Reshaping a minibinder for a cupin protein

The target is a cupin type-2 domain-containing protein, possibly a single domain of it. The site consists mostly of strands, with adjoining loops and a little helix, and mixes hydrophobic side chains with charged ones.

Target sequence: MKEFPKFMRSERNHINASQQNTKDIDGYYFEGNDGSQMAFWTSYADRDSKEQIHEFDEYTVCVEGEYVEIFNGVEHVLKPGEEVFVPKGTPHHGRVKAGTRTIHCFGGKRIDQ

Starting minibinder, 76 residues: MSLSEQALQAVIALTGKSEEEARDILYEIVDYIYEVLKEYGVTGEDPDSYELGHSPSARRPVRRVLRFIVRLAKAR

Predicted complex (target, then binder):
């Protein structure tokens, strides 16, 4: 499994179980000038997420494994190289297989540290 | 200015690093996406047609991530 990019592997960018997520997820993020964020995430276990609604748009690309985003009555199953866009204000939930790597581009502050 | 050049300027602005260091960062992000997708046999069309990435299937997610990097550097 490919390591996270070296430039982002500092504690200040770390998304770990003790901060926001379960021990089954690890990740790093980069915050832009307007508070938007880009996060690289690895899931170590199969996981279902609860329904969420963001005050910002979200673009997600699956790099490895399988990621599923469910909204507007449709399951958007992402294989590696596939992508999905969730508009601001859209109720969505998902599931992910263990070993899945995704990049999430959030139009606002998703990770709170 | 090409998307790749725009993304490089964005990384410089966001990190304050030298052009050489910012280029290494940018390539590390691209390599992360491309090398993983290549392992899954993501098929390409003509490898000679674009700036970054060799496979057309890998070029779309790379391009979208680069566009988002450019956005990260924008003032509000």
């Amino acid at each position: 499994m490919k390591e996270f990019p070296k430039f982002m592997r500092s504690e200040r960018n770390h998304i770990n179980a003790s901060q926001q997520n379960t021990k089954d997820i690890d990740g790093y993020y980069f915050e832009g000038n307007d508070g938007s964020q880009m996060a690289f995430w690895t899931s170590y276990a199969d996981r279902d997420s609860k329904e969420q609604i963001h005050e910002f748009d979200e673009y997600t690309v699956c790099v490895e494994g399988e990621y599923v985003e469910i909204f507007n009555g449709v399951e958007h199953v992402l294989k590696p190289g596939e992508e999905v866009f969730v508009p601001k204000g859209t109720p969505h939930h998902g599931r992910v297989k263990a070993g899945t790597r995704t990049i999430h581009c959030f139009g606002g502050k998703r990770i709170d540290q | 200015m090409s998307l790749s050049e725009q993304a490089l300027q964005a990384v410089i602005a966001l990190t304050g690093k030298s052009e050489e260091e910012a280029r290494d960062i940018l390539y590390e992000i691209v390599d992360y996406i491309y090398e993983v997708l290549k392992e899954y046999g993501v098929t390409g069309e003509d490898p000679d047609s674009y700036e970054l990435g060799h496979s057309p299937s890998a070029r779309r997610p790379v391009r979208r991530v680069l566009r988002f990097i450019v956005r990260l550097a924008k003032a509000r």

All structures and binding outcomes here come from computation, and none from measurement. Each variant is made from, and compared with, the best design so far, called the working design. Substitutions always refer to the binder.

Q: What does Asp31Glu + Arg63Phe do?

A: It is predicted to bind more tightly and becomes the working design. In binder helix 3, Arg63 has no lasting contact, whereas Phe63 lies against target Asp57, Glu58, Tyr59, Cys105, Phe106 and Gly107. Binder position 31 only grazes target Lys2 either way. The ring is the likelier contributor, though the substitutions arrive together and the binder also shifts.

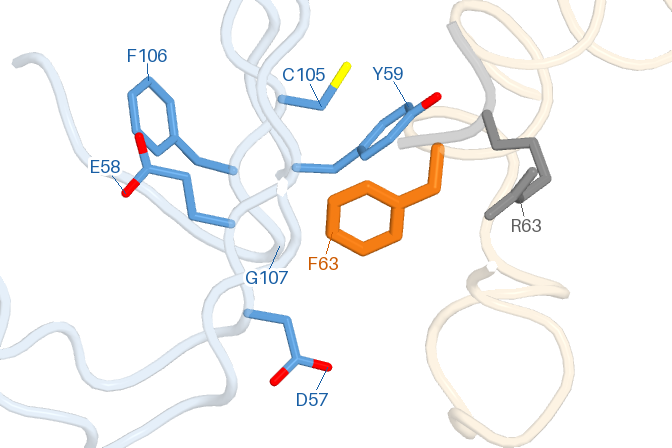
Arg63Phe, with the old binder overlaid on the new pose, shows the old side chain in gray, the new in orange and target residues including Tyr59 and Phe106 in blue. These views use one predicted model apiece and draw its polar contacts as dashes; the description keeps to bonds found in a majority of the models.

Q: How does Leu14Phe fare in helix 1?

A: Predicted affinity is higher, and the substitution is kept. Both residues touch target Phe30 and Gly32 and form a backbone hydrogen bond with Asn33. Phenylalanine also reaches target Met38, probably covering more hydrophobic surface.

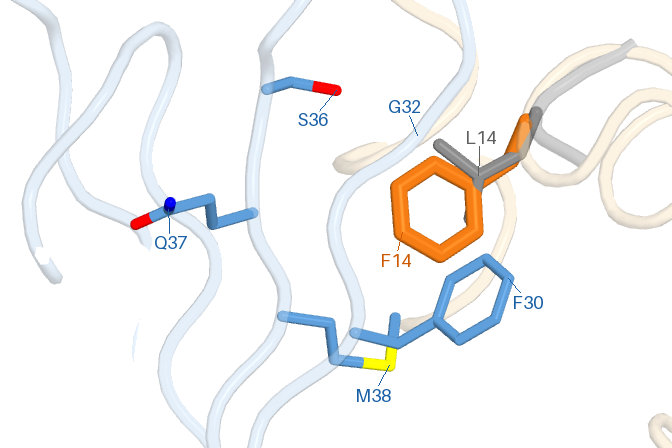
Leu14Phe beside target Phe30, Gly32 and Met38.

Q: What about Val36Phe + Ser55Leu?

A: The pair comes out ahead in the prediction and is carried forward. In binder helix 2, Phe36 retains target Val63 and Glu64 while trading Met1 for Lys2 and Arg101. In the binder's loop, Leu55 adds target Tyr59 to serine's contact with Phe85. Either larger side chain could help by burying more surface.

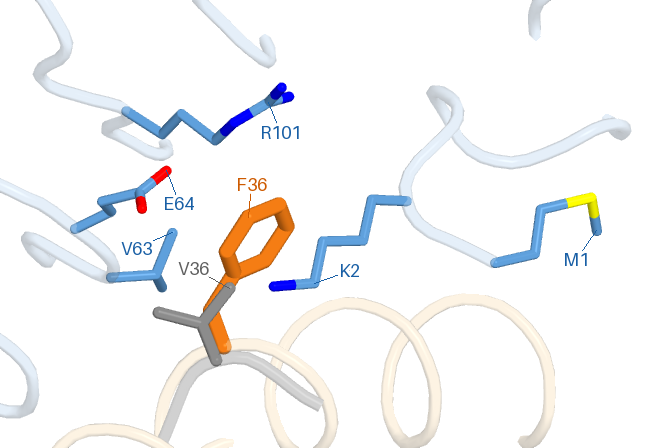
Val36Phe among target Lys2, Val63, Glu64 and Arg101.

Q: What follows from Tyr40Val + Tyr50His + Phe63Arg?

A: Predicted affinity is far lower, so the working design stands. Valine loses tyrosine's hydrogen bond to target Glu64 and its contact with Pro80, histidine leaves target Glu83, and arginine abandons the patch around target Tyr59. The binder shifts too. Losing these aromatic contacts plausibly explains the drop, but their shares cannot be separated.

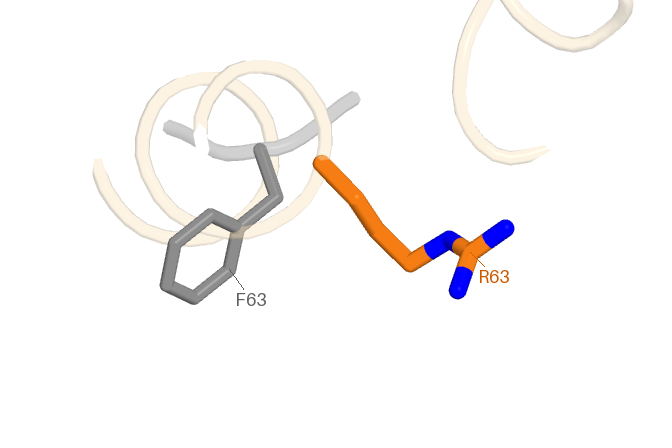
Phe63Arg, with the old binder overlaid on the new pose and no target residue near enough to draw.

Q: How does Leu55Val + Leu66Trp compare?

A: It is predicted to bind more weakly and is dropped. The shorter binder Val55 no longer reaches target Tyr59 or Phe85. In binder helix 3, Trp66 keeps leucine's contacts with target Tyr59, Val61, Ile103 and Cys105, adding Thr60 and Glu83. These additions may not repay the loop's loss, or tryptophan may crowd the site.

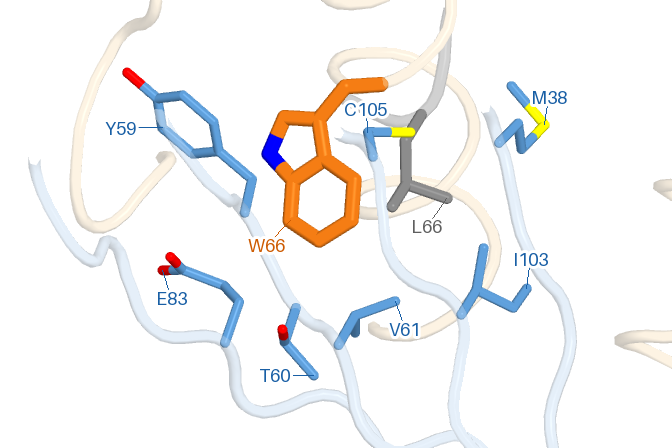
Leu66Trp against target Tyr59, Val61, Ile103 and Cys105.

Q: What happens with Phe14Val + Leu37Trp + His54Phe?

A: The variant falls far behind in the prediction and is set aside. Valine keeps target Phe30 but loses Gly32 and Met38. Tryptophan retains leucine's target partners Val63, Pro80 and Gly81, adding Val61 and hydrogen bonds to the target backbone. Binder position 54 stays unengaged. Lost packing from helix 1 or excess bulk on helix 2 could be responsible.

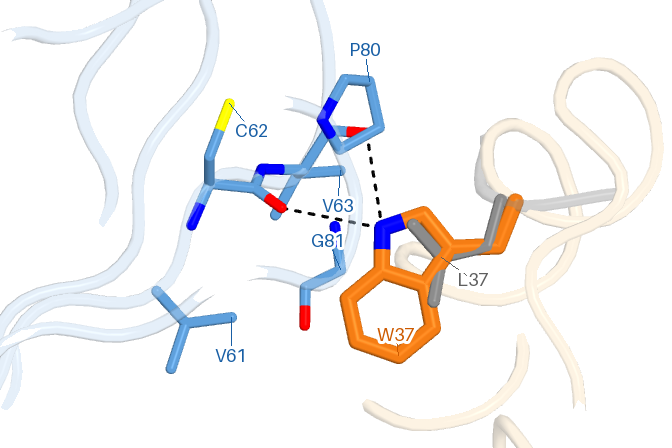
Leu37Trp near target Val61, Val63, Pro80 and Gly81.

Q: What is the effect of Gly53Val + Arg59Pro + Phe68Leu?

A: It is predicted to bind better, and all three are adopted. Where glycine has no stable contact, the binder loop's Val53 rests against target Tyr59, Glu83 and Phe85, and its backbone hydrogen-bonds to Glu83. Binder Pro59 and Leu68 do not engage the target, although Arg67 gains a salt bridge to target Glu83. Valine seems the most direct contributor, but proline might also stiffen the loop.

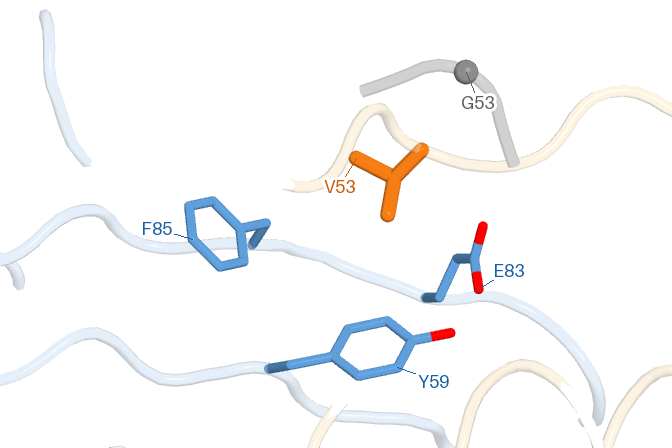
Gly53Val by target Tyr59, Glu83 and Phe85, with the old binder overlaid on the new pose.

Q: And Phe14Thr + Gly16Ser + Leu37Asp?

A: This variant is predicted to bind much more weakly and is discarded. Threonine and serine add hydrogen bonds to target Asn33, but the ring's packing against target Phe30, Gly32 and Met38 disappears. Aspartate gives up leucine's hold on target Val63, Pro80 and Gly81. The new polar bonds apparently cannot replace this nonpolar coverage.

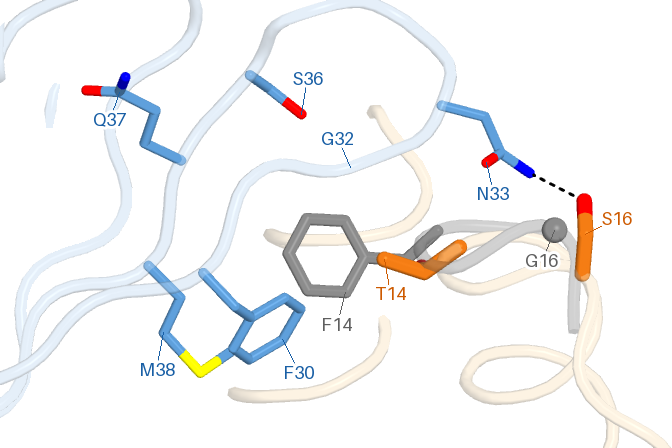
Phe14Thr + Gly16Ser beside target Phe30, Asn33 and Met38.

Q: Where does Tyr50Ile + Val62Ala land?

A: It comes out ahead in the prediction and becomes the working design. Neither residue at binder position 50 holds a contact at this stage. Binder Ala62 loses target Met38, keeps Ser36 and Cys105, and gains a backbone hydrogen bond to Ser36. Its neighbours gain contacts too, so a smaller side chain may let helix 3 settle closer.

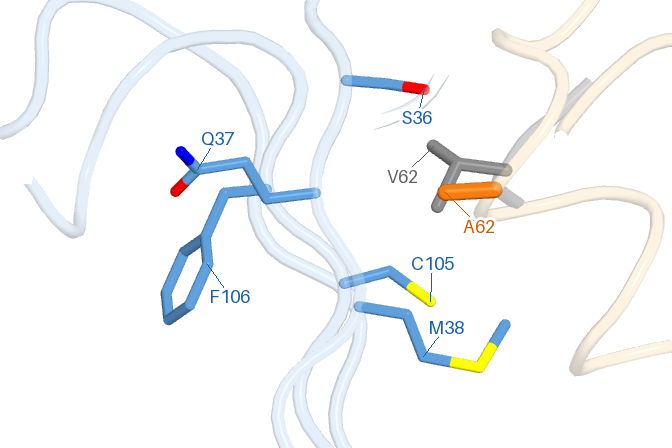
Val62Ala near target Ser36, Met38 and Cys105.

Q: What does Ile33Arg do in helix 2?

A: Predicted affinity is far lower, so isoleucine stays. It nestles against target Val63 and Ile103, whereas arginine merely brushes Val63. Nearby binder Leu37 and Tyr40 also lose interactions. This lone substitution suggests that the hydrophobic patch accommodates a long, charged side chain poorly.

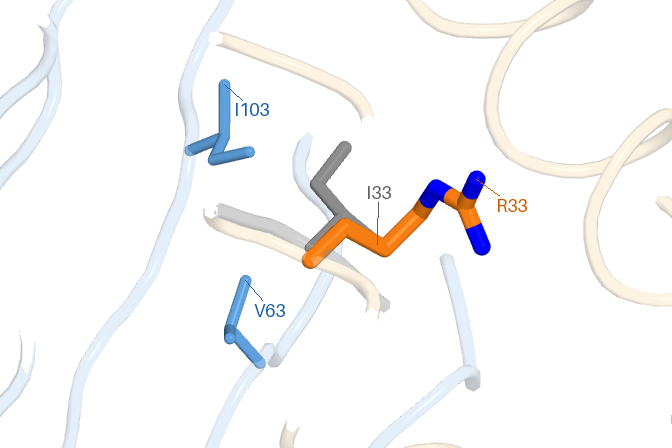
Ile33Arg with target Val63 and Ile103.

Q: How about Thr15Met + Leu66Asp + Lys74Gln?

A: It is predicted to bind far worse and is not kept. In the working design, threonine touches target Phe30, leucine covers the patch around target Val61 and Ile103, and lysine hydrogen-bonds to the backbone of target Gly81. The variant cannot be placed reliably, so its contacts are unknown. Aspartate's charge facing hydrophobic strands is a plausible but unproven cause.

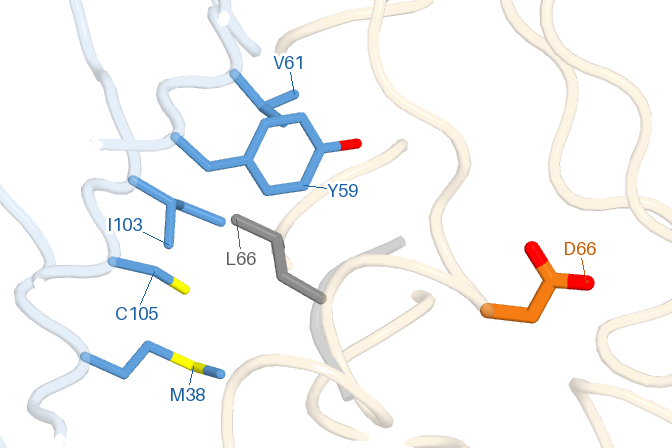
Leu66Asp, overlaid on the earlier design's pose, by target Tyr59, Val61 and Ile103.

Q: What comes of Phe14Leu + Glu31Asp?

A: Predicted affinity is about the same, and the working design is retained. Leucine loses target Met38 but preserves Phe30, Gly32 and the Asn33 backbone bond. Neither acid at binder position 31 has a lasting contact. Phenylalanine's earlier advantage may therefore depend on the surrounding sequence.

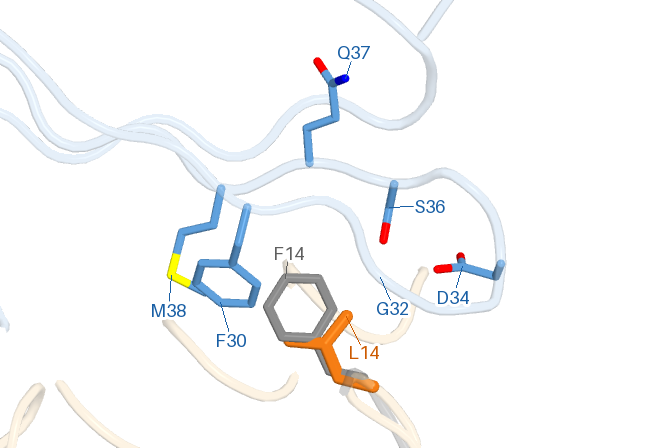
Phe14Leu beside target Phe30, Gly32 and Met38.

Q: How does Phe36Ser + Phe63Tyr + Arg67Phe perform?

A: It comes out behind in the prediction and is dropped. Serine hydrogen-bonds to target Val63 and Arg101 but loses packing against Lys2, Glu64 and Arg101. Tyrosine bonds to the backbone of target Asp57 and Gly107 while losing Glu58 and Phe85. Binder position 67 touches target Tyr59 either way. Exchanging packing for hydrogen bonds again appears unfavorable, perhaps because polar groups must shed water first.

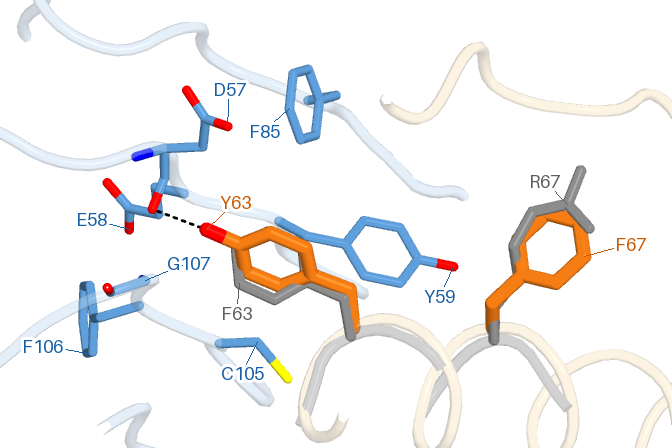
Phe63Tyr + Arg67Phe around target Asp57, Tyr59 and Gly107.

Q: What about Phe36Leu + Arg60Pro?

A: The prediction is roughly level, so neither is adopted. Leucine reaches the same target residues as phenylalanine. Proline gives up the loop arginine's salt bridge with target Asp34 and its hydrogen bonds to the target backbone, suggesting that these are dispensable here.

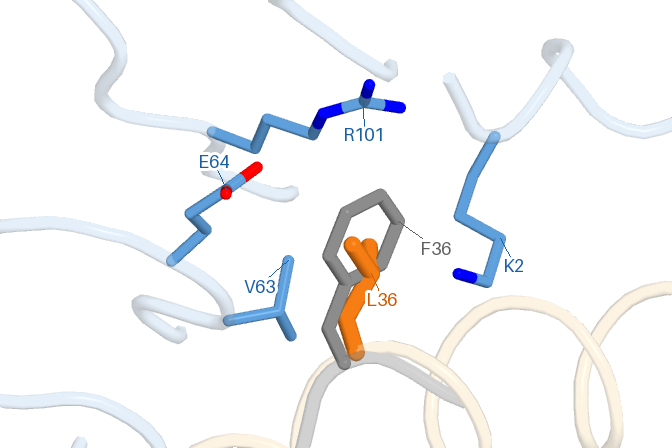
Phe36Leu among target Lys2, Val63, Glu64 and Arg101.

Q: What results from Ala13Leu + Leu52Ile?

A: The pair is predicted to bind more weakly and is set aside. Binder position 13 skims target Asn33 before and after. Binder Leu52 rests on target Glu83, which isoleucine scarcely reaches. Branching nearer the backbone may suit this loop less well, though the substitution is not tested alone.

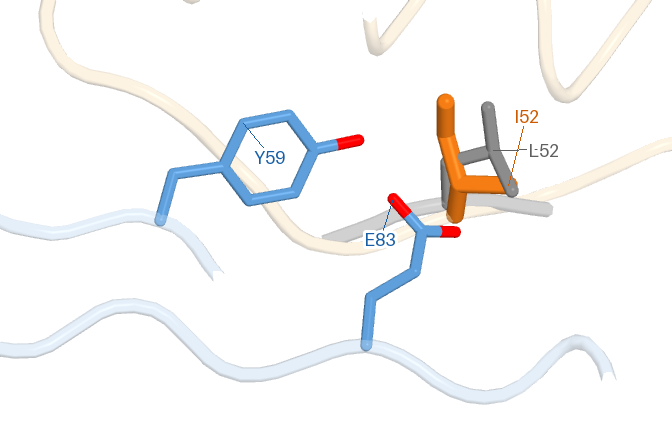
Leu52Ile near target Tyr59 and Glu83.

Q: What does Ala13Gln do?

A: Predicted affinity is essentially unchanged, and alanine remains. Both residues only graze target Asn33, so this helix 1 side chain probably contributes little to the interface.

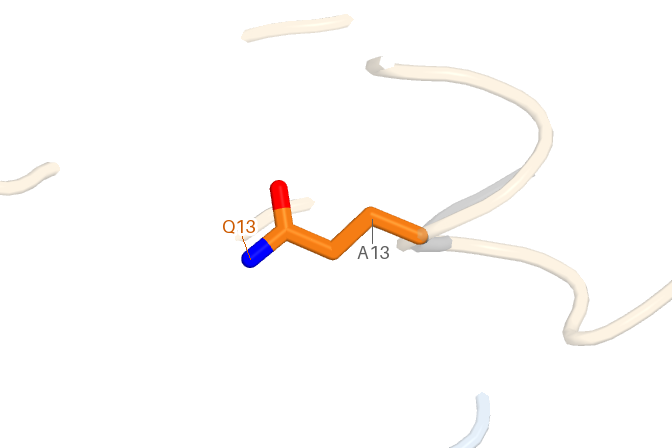
Ala13Gln, with no target residue near enough to draw.

Q: How does Phe36Val + Val62's replacement, Ala62Val, fare?

A: It is predicted to bind about equally well, and the working design stands. Binder Val36 keeps target Val63 and Glu64 but loses Lys2 and Arg101. Binder Val62 regains target Met38 and loses the backbone bond to Ser36. The contacts do not explain the tie, which cautions against crediting the earlier paired gains to binder Phe36 or Ala62 alone.

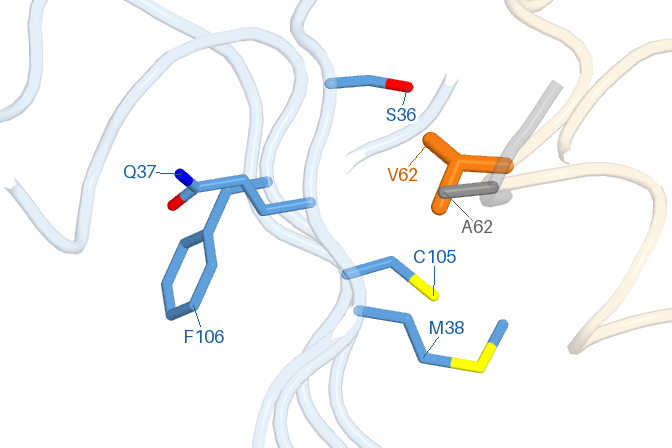
Ala62Val near target Ser36, Met38 and Cys105.

The best design overall carries Leu14Phe + Asp31Glu + Val36Phe + Tyr50Ile + Gly53Val + Ser55Leu + Arg59Pro + Val62Ala + Arg63Phe + Phe68Leu. It is predicted to bind far better than the start, with a confidently modelled interface.

Final sequence: MSLSEQALQAVIAFTGKSEEEARDILYEIVEYIYEFLKEYGVTGEDPDSIELVHLPSAPRPAFRVLRLIVRLAKAR

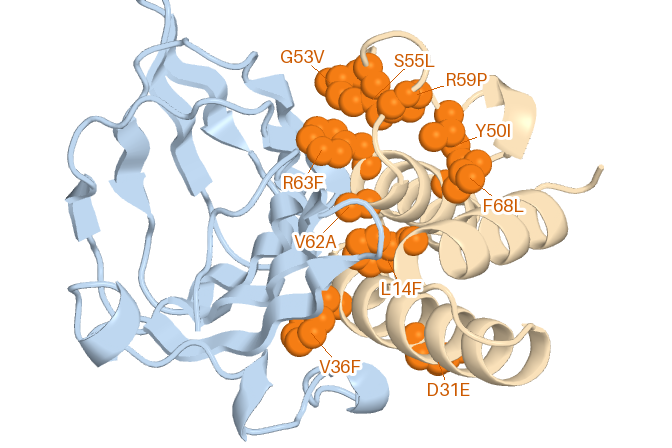
The final complex shows the target in pale blue, the binder in pale orange and side chains that differ from the start as orange spheres.

Against this target, the predictions favor broad hydrophobic coverage. Binder position 14 suits phenylalanine or leucine against target Phe30. On binder helix 2, the clearest preference is for Ile33 over a charged arginine beside target Val63 and Ile103. Binder Tyr32, Leu37 and Tyr40 extend that face, and position 36 appears to accept phenylalanine, leucine or valine. In the binder's loop, Leu52, Val53 and Leu55 are favored across target Tyr59, Glu83 and Phe85. On helix 3, the predictions favor aromatic Phe63 and aliphatic Leu66 near target Tyr59 and Cys105.

The predictions disfavor variants that put charge at binder positions 33, 37, 63 or 66, small side chains at 14, 40 or 55, or tryptophan at 37 or 66, as well as those that trade packing for hydrogen bonds. Apart from position 33, these warnings rest on combined substitutions and are less certain for any single residue.